Scientist: The target is a SUKH-3 domain containing protein from an unclassified Achromobacter.

Target sequence: MSGVPDSIVALLREAGWQAPPDDGARDPAGERLLASLAGLSLGKTGAGRETAASDVAFYERPCEPDEDESLEGLPWRGRTGPLRAVADAHHNHMIVLLDAAGAAYVYTVPDGKLYRLGASLGEALERLLLGIGYGPAIDEDD

Starting minibinder sequence: MYRVLEPIQGPENVFAEIRPADDPAARPVIVQIEREQYRRLDALAREYPEVFVDFDPARHRVSLDNPIVR

All structures and outcomes here come from computation, with no experimental measurement.

The first design puts leucine in place of the binder's Ile8, a strand residue resting against the target's His93. What happens?

Colleague: It is a poorer predicted binder, with no reliable docked structure. Leucine branches farther from the backbone, which may suit this particular design less well. Ile8 stays.

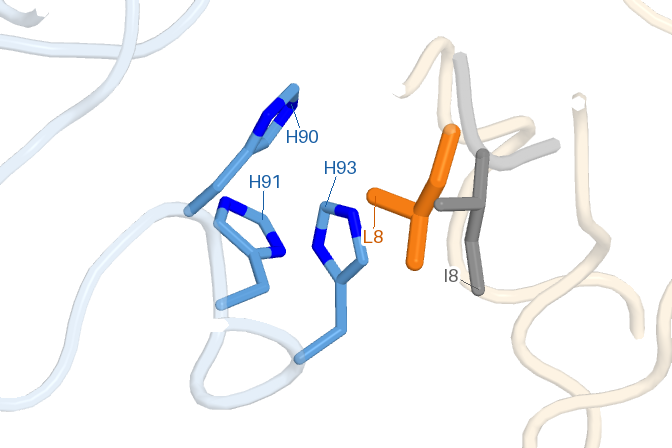
Leucine in place of Ile8 near His90, His91 and His93, with the old side chain gray, the new one orange and target residues blue. The close-ups each come from a single predicted structure, whose polar contacts are dashed; the description keeps to bonds found in a majority of the models.

Scientist: What about valine in place of Ile30, which packs against the target's Pro110 from another strand?

Colleague: Computed binding goes up, and this becomes the current lead. Valine still meets Pro110, so the contacts leave the gain unexplained, though a side chain one carbon smaller may fit more easily.

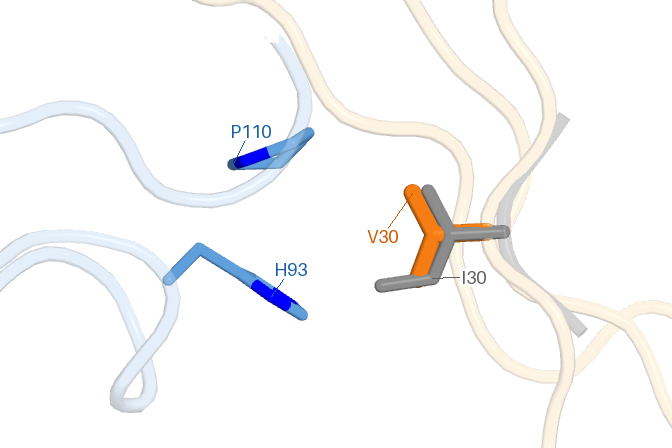
Valine in place of Ile30, beside the target's His93 and Pro110.

Scientist: The binder's Glu6 hydrogen-bonds to the target's His91 and His93 and leans on His91. How does isoleucine in place of Glu6 fare?

Colleague: It is a much poorer predicted binder, and its placement is uncertain. A hydrocarbon side chain cannot accept hydrogen bonds from histidine, which probably accounts for the drop.

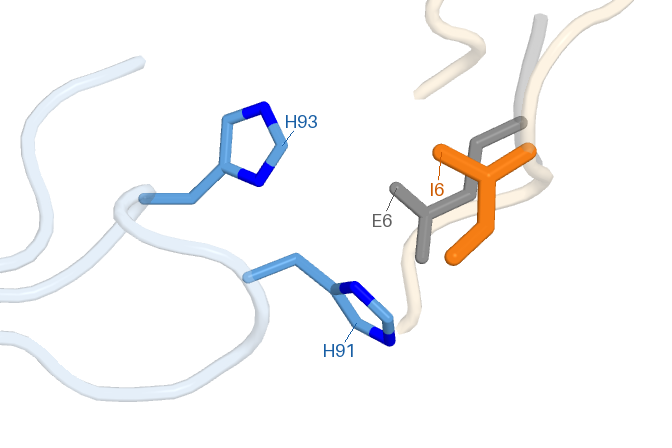
Isoleucine in place of Glu6, with the target's His91 and His93.

Scientist: Next come histidine in place of Gln9, tyrosine in place of Phe15 and serine in place of Glu17. On the target, Gln9 contacts Ala52, Phe15 lies against Pro110 and Asp111, and Glu17 grazes His93.

Colleague: Computed binding goes down sharply, and no convincing complex emerges. This design alone cannot tell us which mutation is responsible.

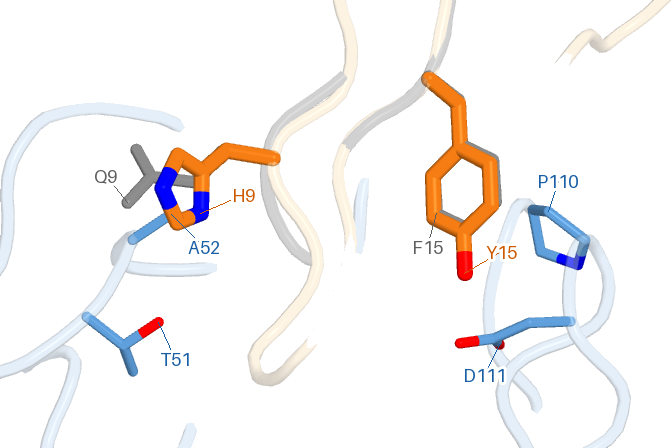
Tyrosine in place of Phe15 and histidine in place of Gln9, overlaid on the lead's pose near the target's Thr51, Ala52, Pro110 and Asp111.

Scientist: And lysine in place of Glu6, the partner of the target's His91 and His93?

Colleague: That is a far poorer predicted binder, with no dependable docking. Lysine is polar, but it is positive and donates hydrogen bonds. Together with the isoleucine result, this suggests the histidines favor an acceptor such as glutamate.

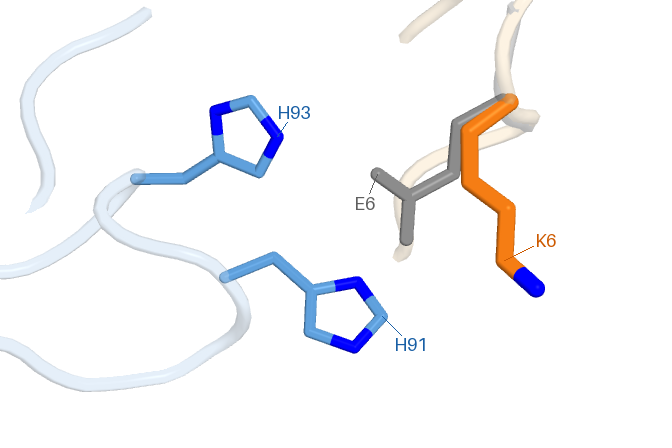
Lysine in place of Glu6, overlaid on the lead's pose by the target's His91 and His93.

Scientist: Suppose we put serine in place of Ile8, which lies against the target's His93.

Colleague: Computed binding goes down a long way, leaving the binder's position unclear. Serine is small and polar, and presumably offers too little surface to cover the histidine ring.

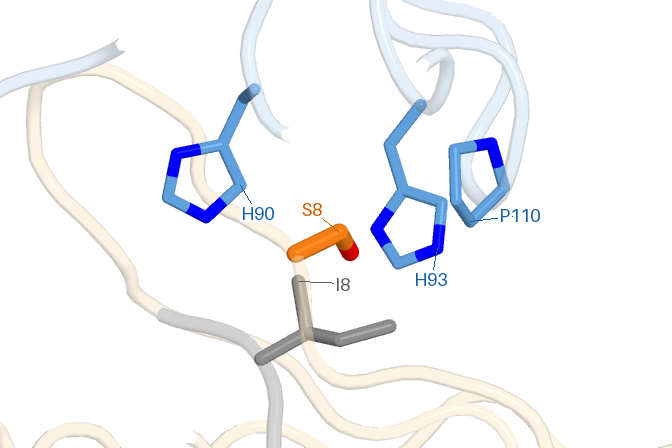
Serine in place of Ile8, near the target's His90, His93 and Pro110.

Scientist: What does tyrosine in place of Phe15 do alone, where the ring meets the target's Pro110 and Asp111?

Colleague: It makes a much poorer predicted binder without a trustworthy structure. The added hydroxyl may lack room, or be buried without a partner. This mutation could by itself explain the drop in the earlier triple design.

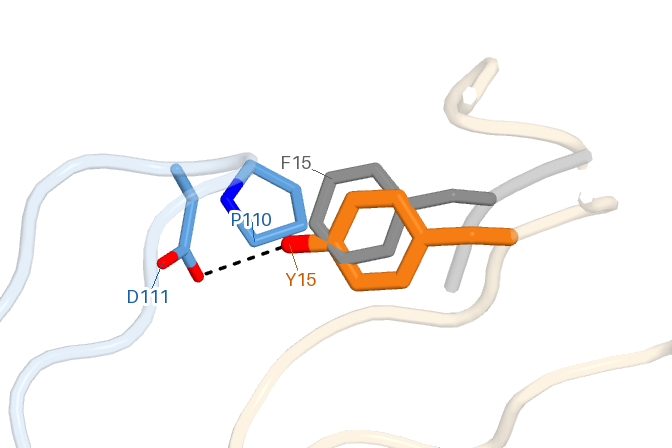
Tyrosine in place of Phe15, with the target's Pro110 and Asp111.

Scientist: Now take valine in place of Ile18, isoleucine in place of Val30 and valine in place of Pro67. Only Val30 has a steady target contact, with Pro110.

Colleague: Computed binding goes down. Ile30 touches Pro110, while the new valines make no lasting contact. Undoing the earlier gain at position 30 is a plausible cause, but the other mutations may contribute. The current lead keeps Val30.

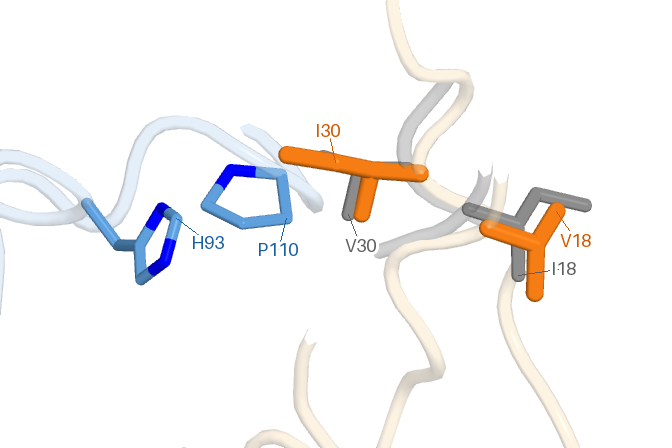
Isoleucine in place of Val30 and valine in place of Ile18, with the target's His93 and Pro110.

Scientist: Another design has tyrosine in place of Pro11, histidine in place of Phe15 and methionine in place of Glu17. Pro11, in a binder loop, sits against the target's Thr108, Tyr115 and Tyr134. Phe15 covers Pro110 and Asp111, and Glu17 brushes His93.

Colleague: It is a far poorer predicted binder, and the complex is poorly defined. Tyrosine could crowd the loop, and histidine makes position 15 more polar, but their effects cannot be separated.

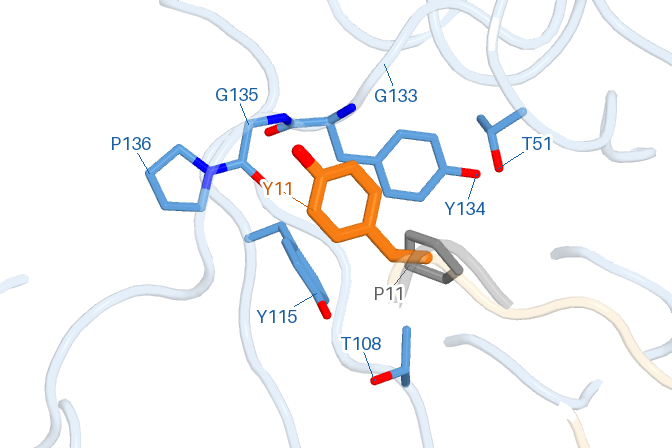
Tyrosine in place of Pro11, overlaid on the lead's pose near the target's Thr108, Tyr115 and Tyr134.

Scientist: How about aspartate in place of Phe15, against the target's Pro110 and Asp111?

Colleague: Computed binding goes down steeply, with no settled arrangement. The mutation removes the ring that covers the proline and would bring a negative charge near Asp111. Both changes probably hurt.

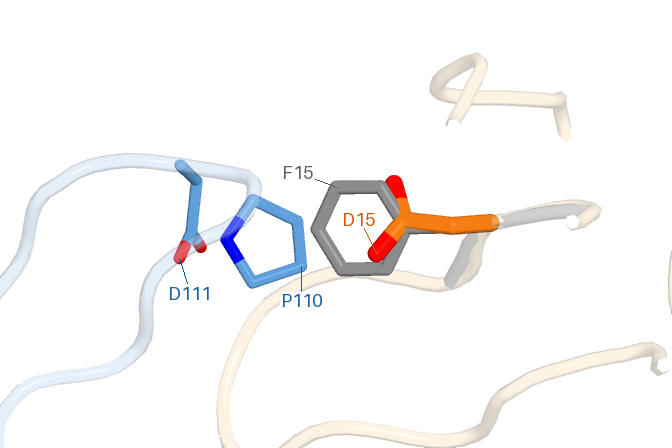
Aspartate in place of Phe15, overlaid on the lead's pose beside the target's Pro110 and Asp111.

Scientist: The binder's Gly10 ends a strand and only skims the target's Thr51. What comes of leucine in place of Gly10?

Colleague: A much better predicted binder, which becomes the current lead. Leu10 nestles among the target's His90, Met94, Thr108 and Pro110, apparently filling a largely nonpolar hollow that glycine leaves empty. Nearby, the binder's Pro11 loses contact with Thr108, and its Glu12 trades a hydrogen bond to the target's Tyr115 for packing against it.

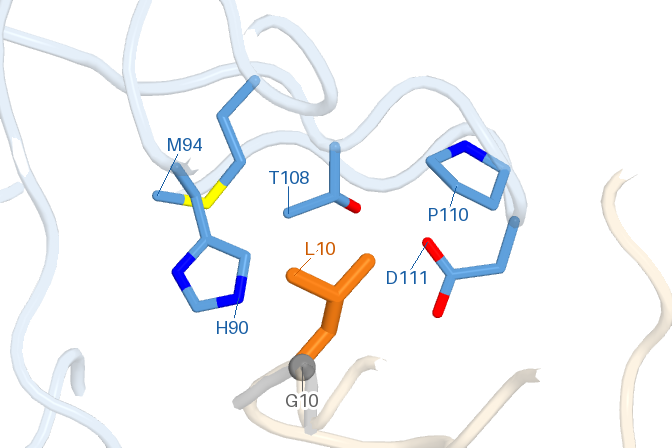
Leucine in place of Gly10, among the target's His90, Met94, Thr108 and Pro110.

Scientist: Consider isoleucine in place of Pro11, arginine in place of Glu12 and tyrosine in place of Phe15. Pro11 touches the target's Tyr115 and Tyr134, Glu12 lies on Tyr115 and forms a salt bridge with Lys113, and Phe15 meets Pro110 and Asp111.

Colleague: Computed binding goes down heavily, and the binder docks differently. Ile11 now lies by the target's Cys63, Leu71, Ala85 and Ile95, Arg12 by Tyr59, and Tyr15 by Asn92, His93 and Val109. Reversing the charge opposite Lys113 may disfavor the original arrangement, but Tyr15 is already a suspect too.

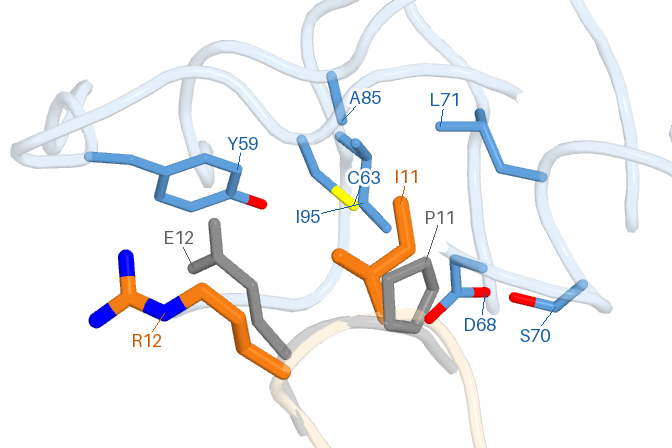
Isoleucine in place of Pro11 and arginine in place of Glu12, with the old binder overlaid on the new pose near the target's Tyr59, Cys63, Leu71 and Ile95.

Scientist: What about leucine in place of Ile8, glycine in place of Pro11 and glutamine in place of Glu17? Ile8 rests on the target's His93, Pro11 contacts Tyr115 and Tyr134, and Glu17 just reaches His93.

Colleague: This is a better predicted binder, and all three mutations enter the current lead. Leu8 and Gln17 meet His93 much as their predecessors do, while Gly11 only brushes the target's Thr51, Tyr115 and Tyr134. The binder's Gln9 gains packing on Thr51 and hydrogen bonds to Thr51 and the Ala52 backbone. Glu6 loses its bond to His93, and Glu12 its salt bridge.

Glycine may let the loop resettle, though no single mutation can take the credit. Since Leu8 alone lowers computed binding in the starting design, its effect may depend on its neighbors, or be outweighed here.

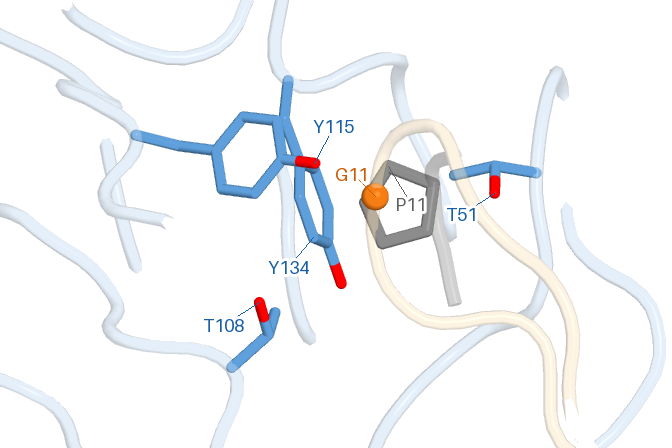
Glycine in place of Pro11, near the target's Thr51, Thr108, Tyr115 and Tyr134.

Scientist: Then leucine in place of Gly11, with its light contact to the target's Thr51, Tyr115 and Tyr134?

Colleague: Computed binding goes down greatly, and no credible docking remains. Unlike position 10, this spot seems short of room for leucine, or needs a backbone shape that glycine and proline adopt more readily.

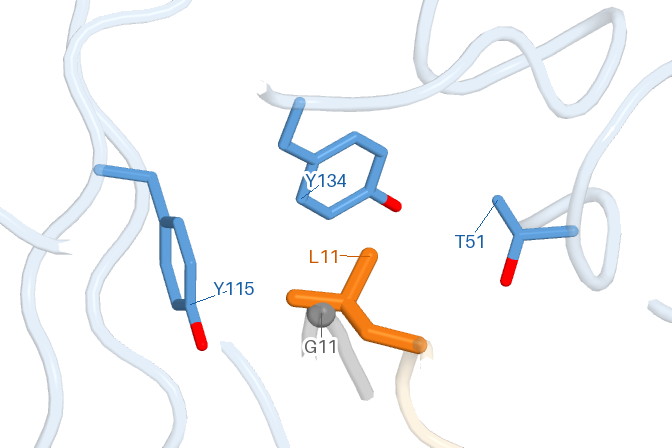
Leucine in place of Gly11, with the target's Thr51, Tyr115 and Tyr134.

Scientist: Next are tyrosine in place of Leu8, isoleucine in place of Glu12 and alanine in place of Val30. Leu8 touches the target's His93, and Val30 its Pro110. Glu12 lies against Tyr115 and Pro136, and its backbone hydrogen-bonds to Tyr115.

Colleague: The result is a much poorer predicted binder whose placement is doubtful. Extra bulk at 8, branching at 12 or reduced packing at 30 could each contribute.

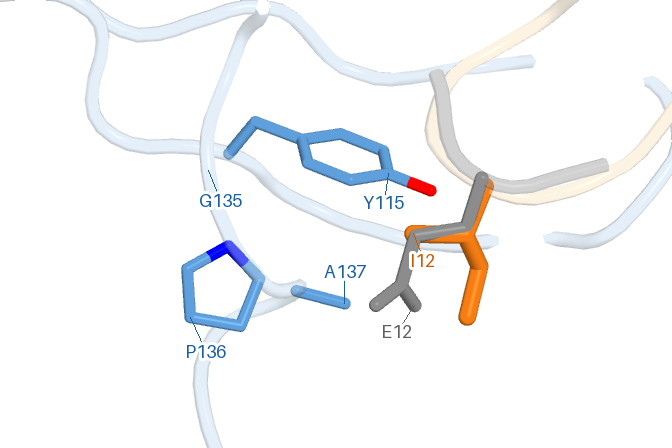
Isoleucine in place of Glu12, overlaid on the lead's pose near the target's Tyr115, Pro136 and Ala137.

Scientist: And valine in place of Leu8, against the target's His93?

Colleague: Computed binding goes down. Val8 still contacts His93, and the binder's Glu6 even regains its hydrogen bond to that residue. The shorter side chain may cover the ring less fully, so Leu8 stays.

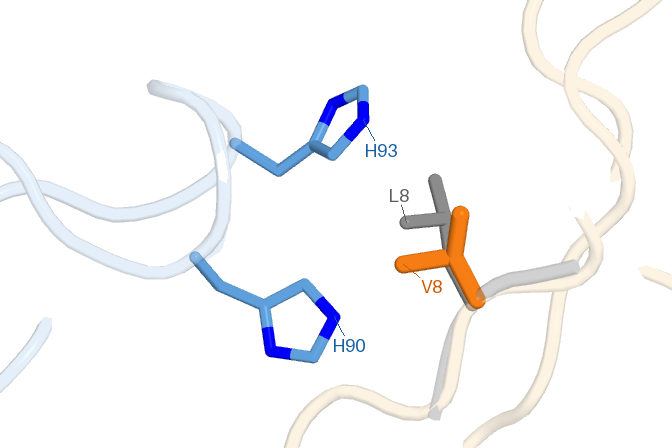
Valine in place of Leu8, beside the target's His90 and His93.

Scientist: Take tyrosine in place of Glu6, histidine in place of Gln9 and valine in place of Gly11. Glu6 hydrogen-bonds to the target's His91, Gln9 bonds to and packs against Thr51 and Ala52, and Gly11 skims Thr51, Tyr115 and Tyr134.

Colleague: It is a far poorer predicted binder. Tyr6 leans on His91 without the hydrogen bond. His9 still touches Ala52 and makes a backbone bond to the target's His90, but lacks glutamine's hydrogen bonds. Val11 packs against both tyrosines, and the binder's Glu12 regains the target's Lys113 while losing Pro136 and its backbone bond to Tyr115. The lost hydrogen bonds probably outweigh the new contacts, though no mutation is isolated.

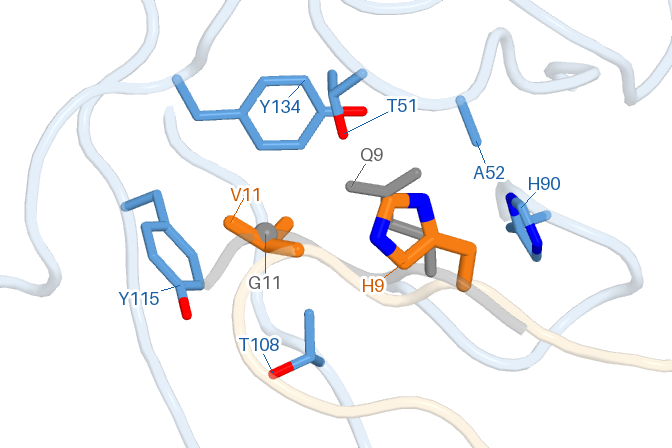
Histidine in place of Gln9 and valine in place of Gly11, near the target's Thr51, Ala52, His90, Tyr115 and Tyr134.

Scientist: What happens with aspartate in place of Glu12, which contacts the target's Tyr115 and Pro136?

Colleague: Computed binding goes down, and Asp12 makes no persistent target contact. The charge is unchanged, so glutamate's extra length probably matters for reaching those rings.

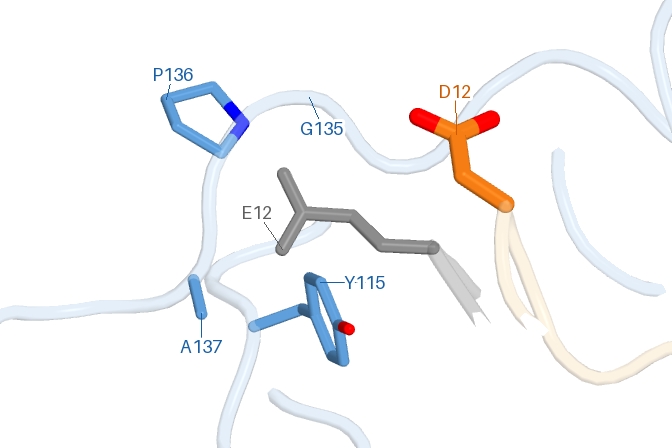
Aspartate in place of Glu12, with the target's Tyr115, Pro136 and Ala137.

Scientist: How does glutamine in place of Leu10 fare? That leucine now contacts the target's His90, His93, Met94, Thr108 and Pro110.

Colleague: It gives a much poorer predicted binder with no well-defined complex. Glutamine is similar in size, but burying its polar amide in this hollow is probably costly. Leu10 stays.

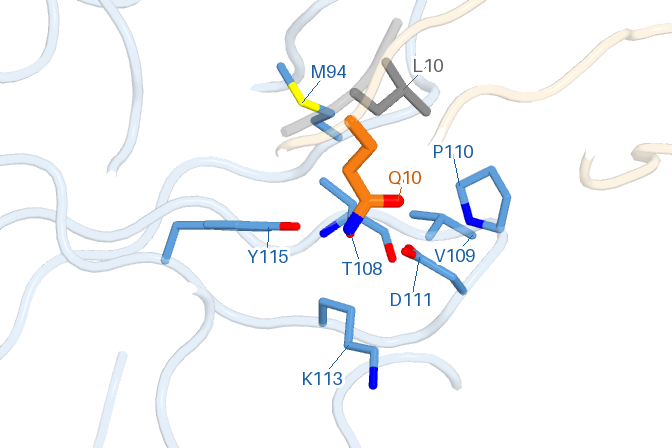
Glutamine in place of Leu10, overlaid on the lead's pose near the target's Met94, Thr108 and Pro110.

Scientist: Which design is best overall?

Colleague: The current lead, carrying Leu8, Leu10, Gly11, Gln17 and Val30. It is a far better predicted binder than the starting design, and its interface is modelled with confidence.

Final sequence: MYRVLEPLQLGENVFAQIRPADDPAARPVVVQIEREQYRRLDALAREYPEVFVDFDPARHRVSLDNPIVR

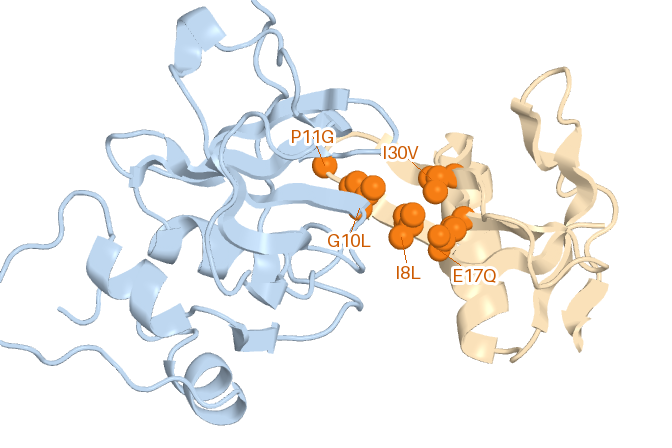
The whole final complex, with the target pale blue, the binder pale orange and side chains that differ from the start as orange spheres.

Scientist: So what does this target want from a binder?

Colleague: The predictions favor a nonpolar core, with Leu10 filling the hollow by the target's Met94, Thr108 and Pro110. Phe15 and a compact Val30 also cover Pro110, while a medium-sized aliphatic residue at 8, leucine in this lead, rests on His93.

Around that core they favor specific polar pairings, from binder to target: Glu6 to His91, Gln9 to Thr51 and the Ala52 backbone, and Asn13 to Asp111, although Asn13 is never varied. Position 12 seems to need glutamate's reach toward Tyr115 and Pro136, and position 11 appears best kept small.

They argue against isoleucine or lysine at 6, shortening the side chain at 8 or 12, an empty or polar position 10, bulk at 11, and a hydroxyl or negative charge at 15.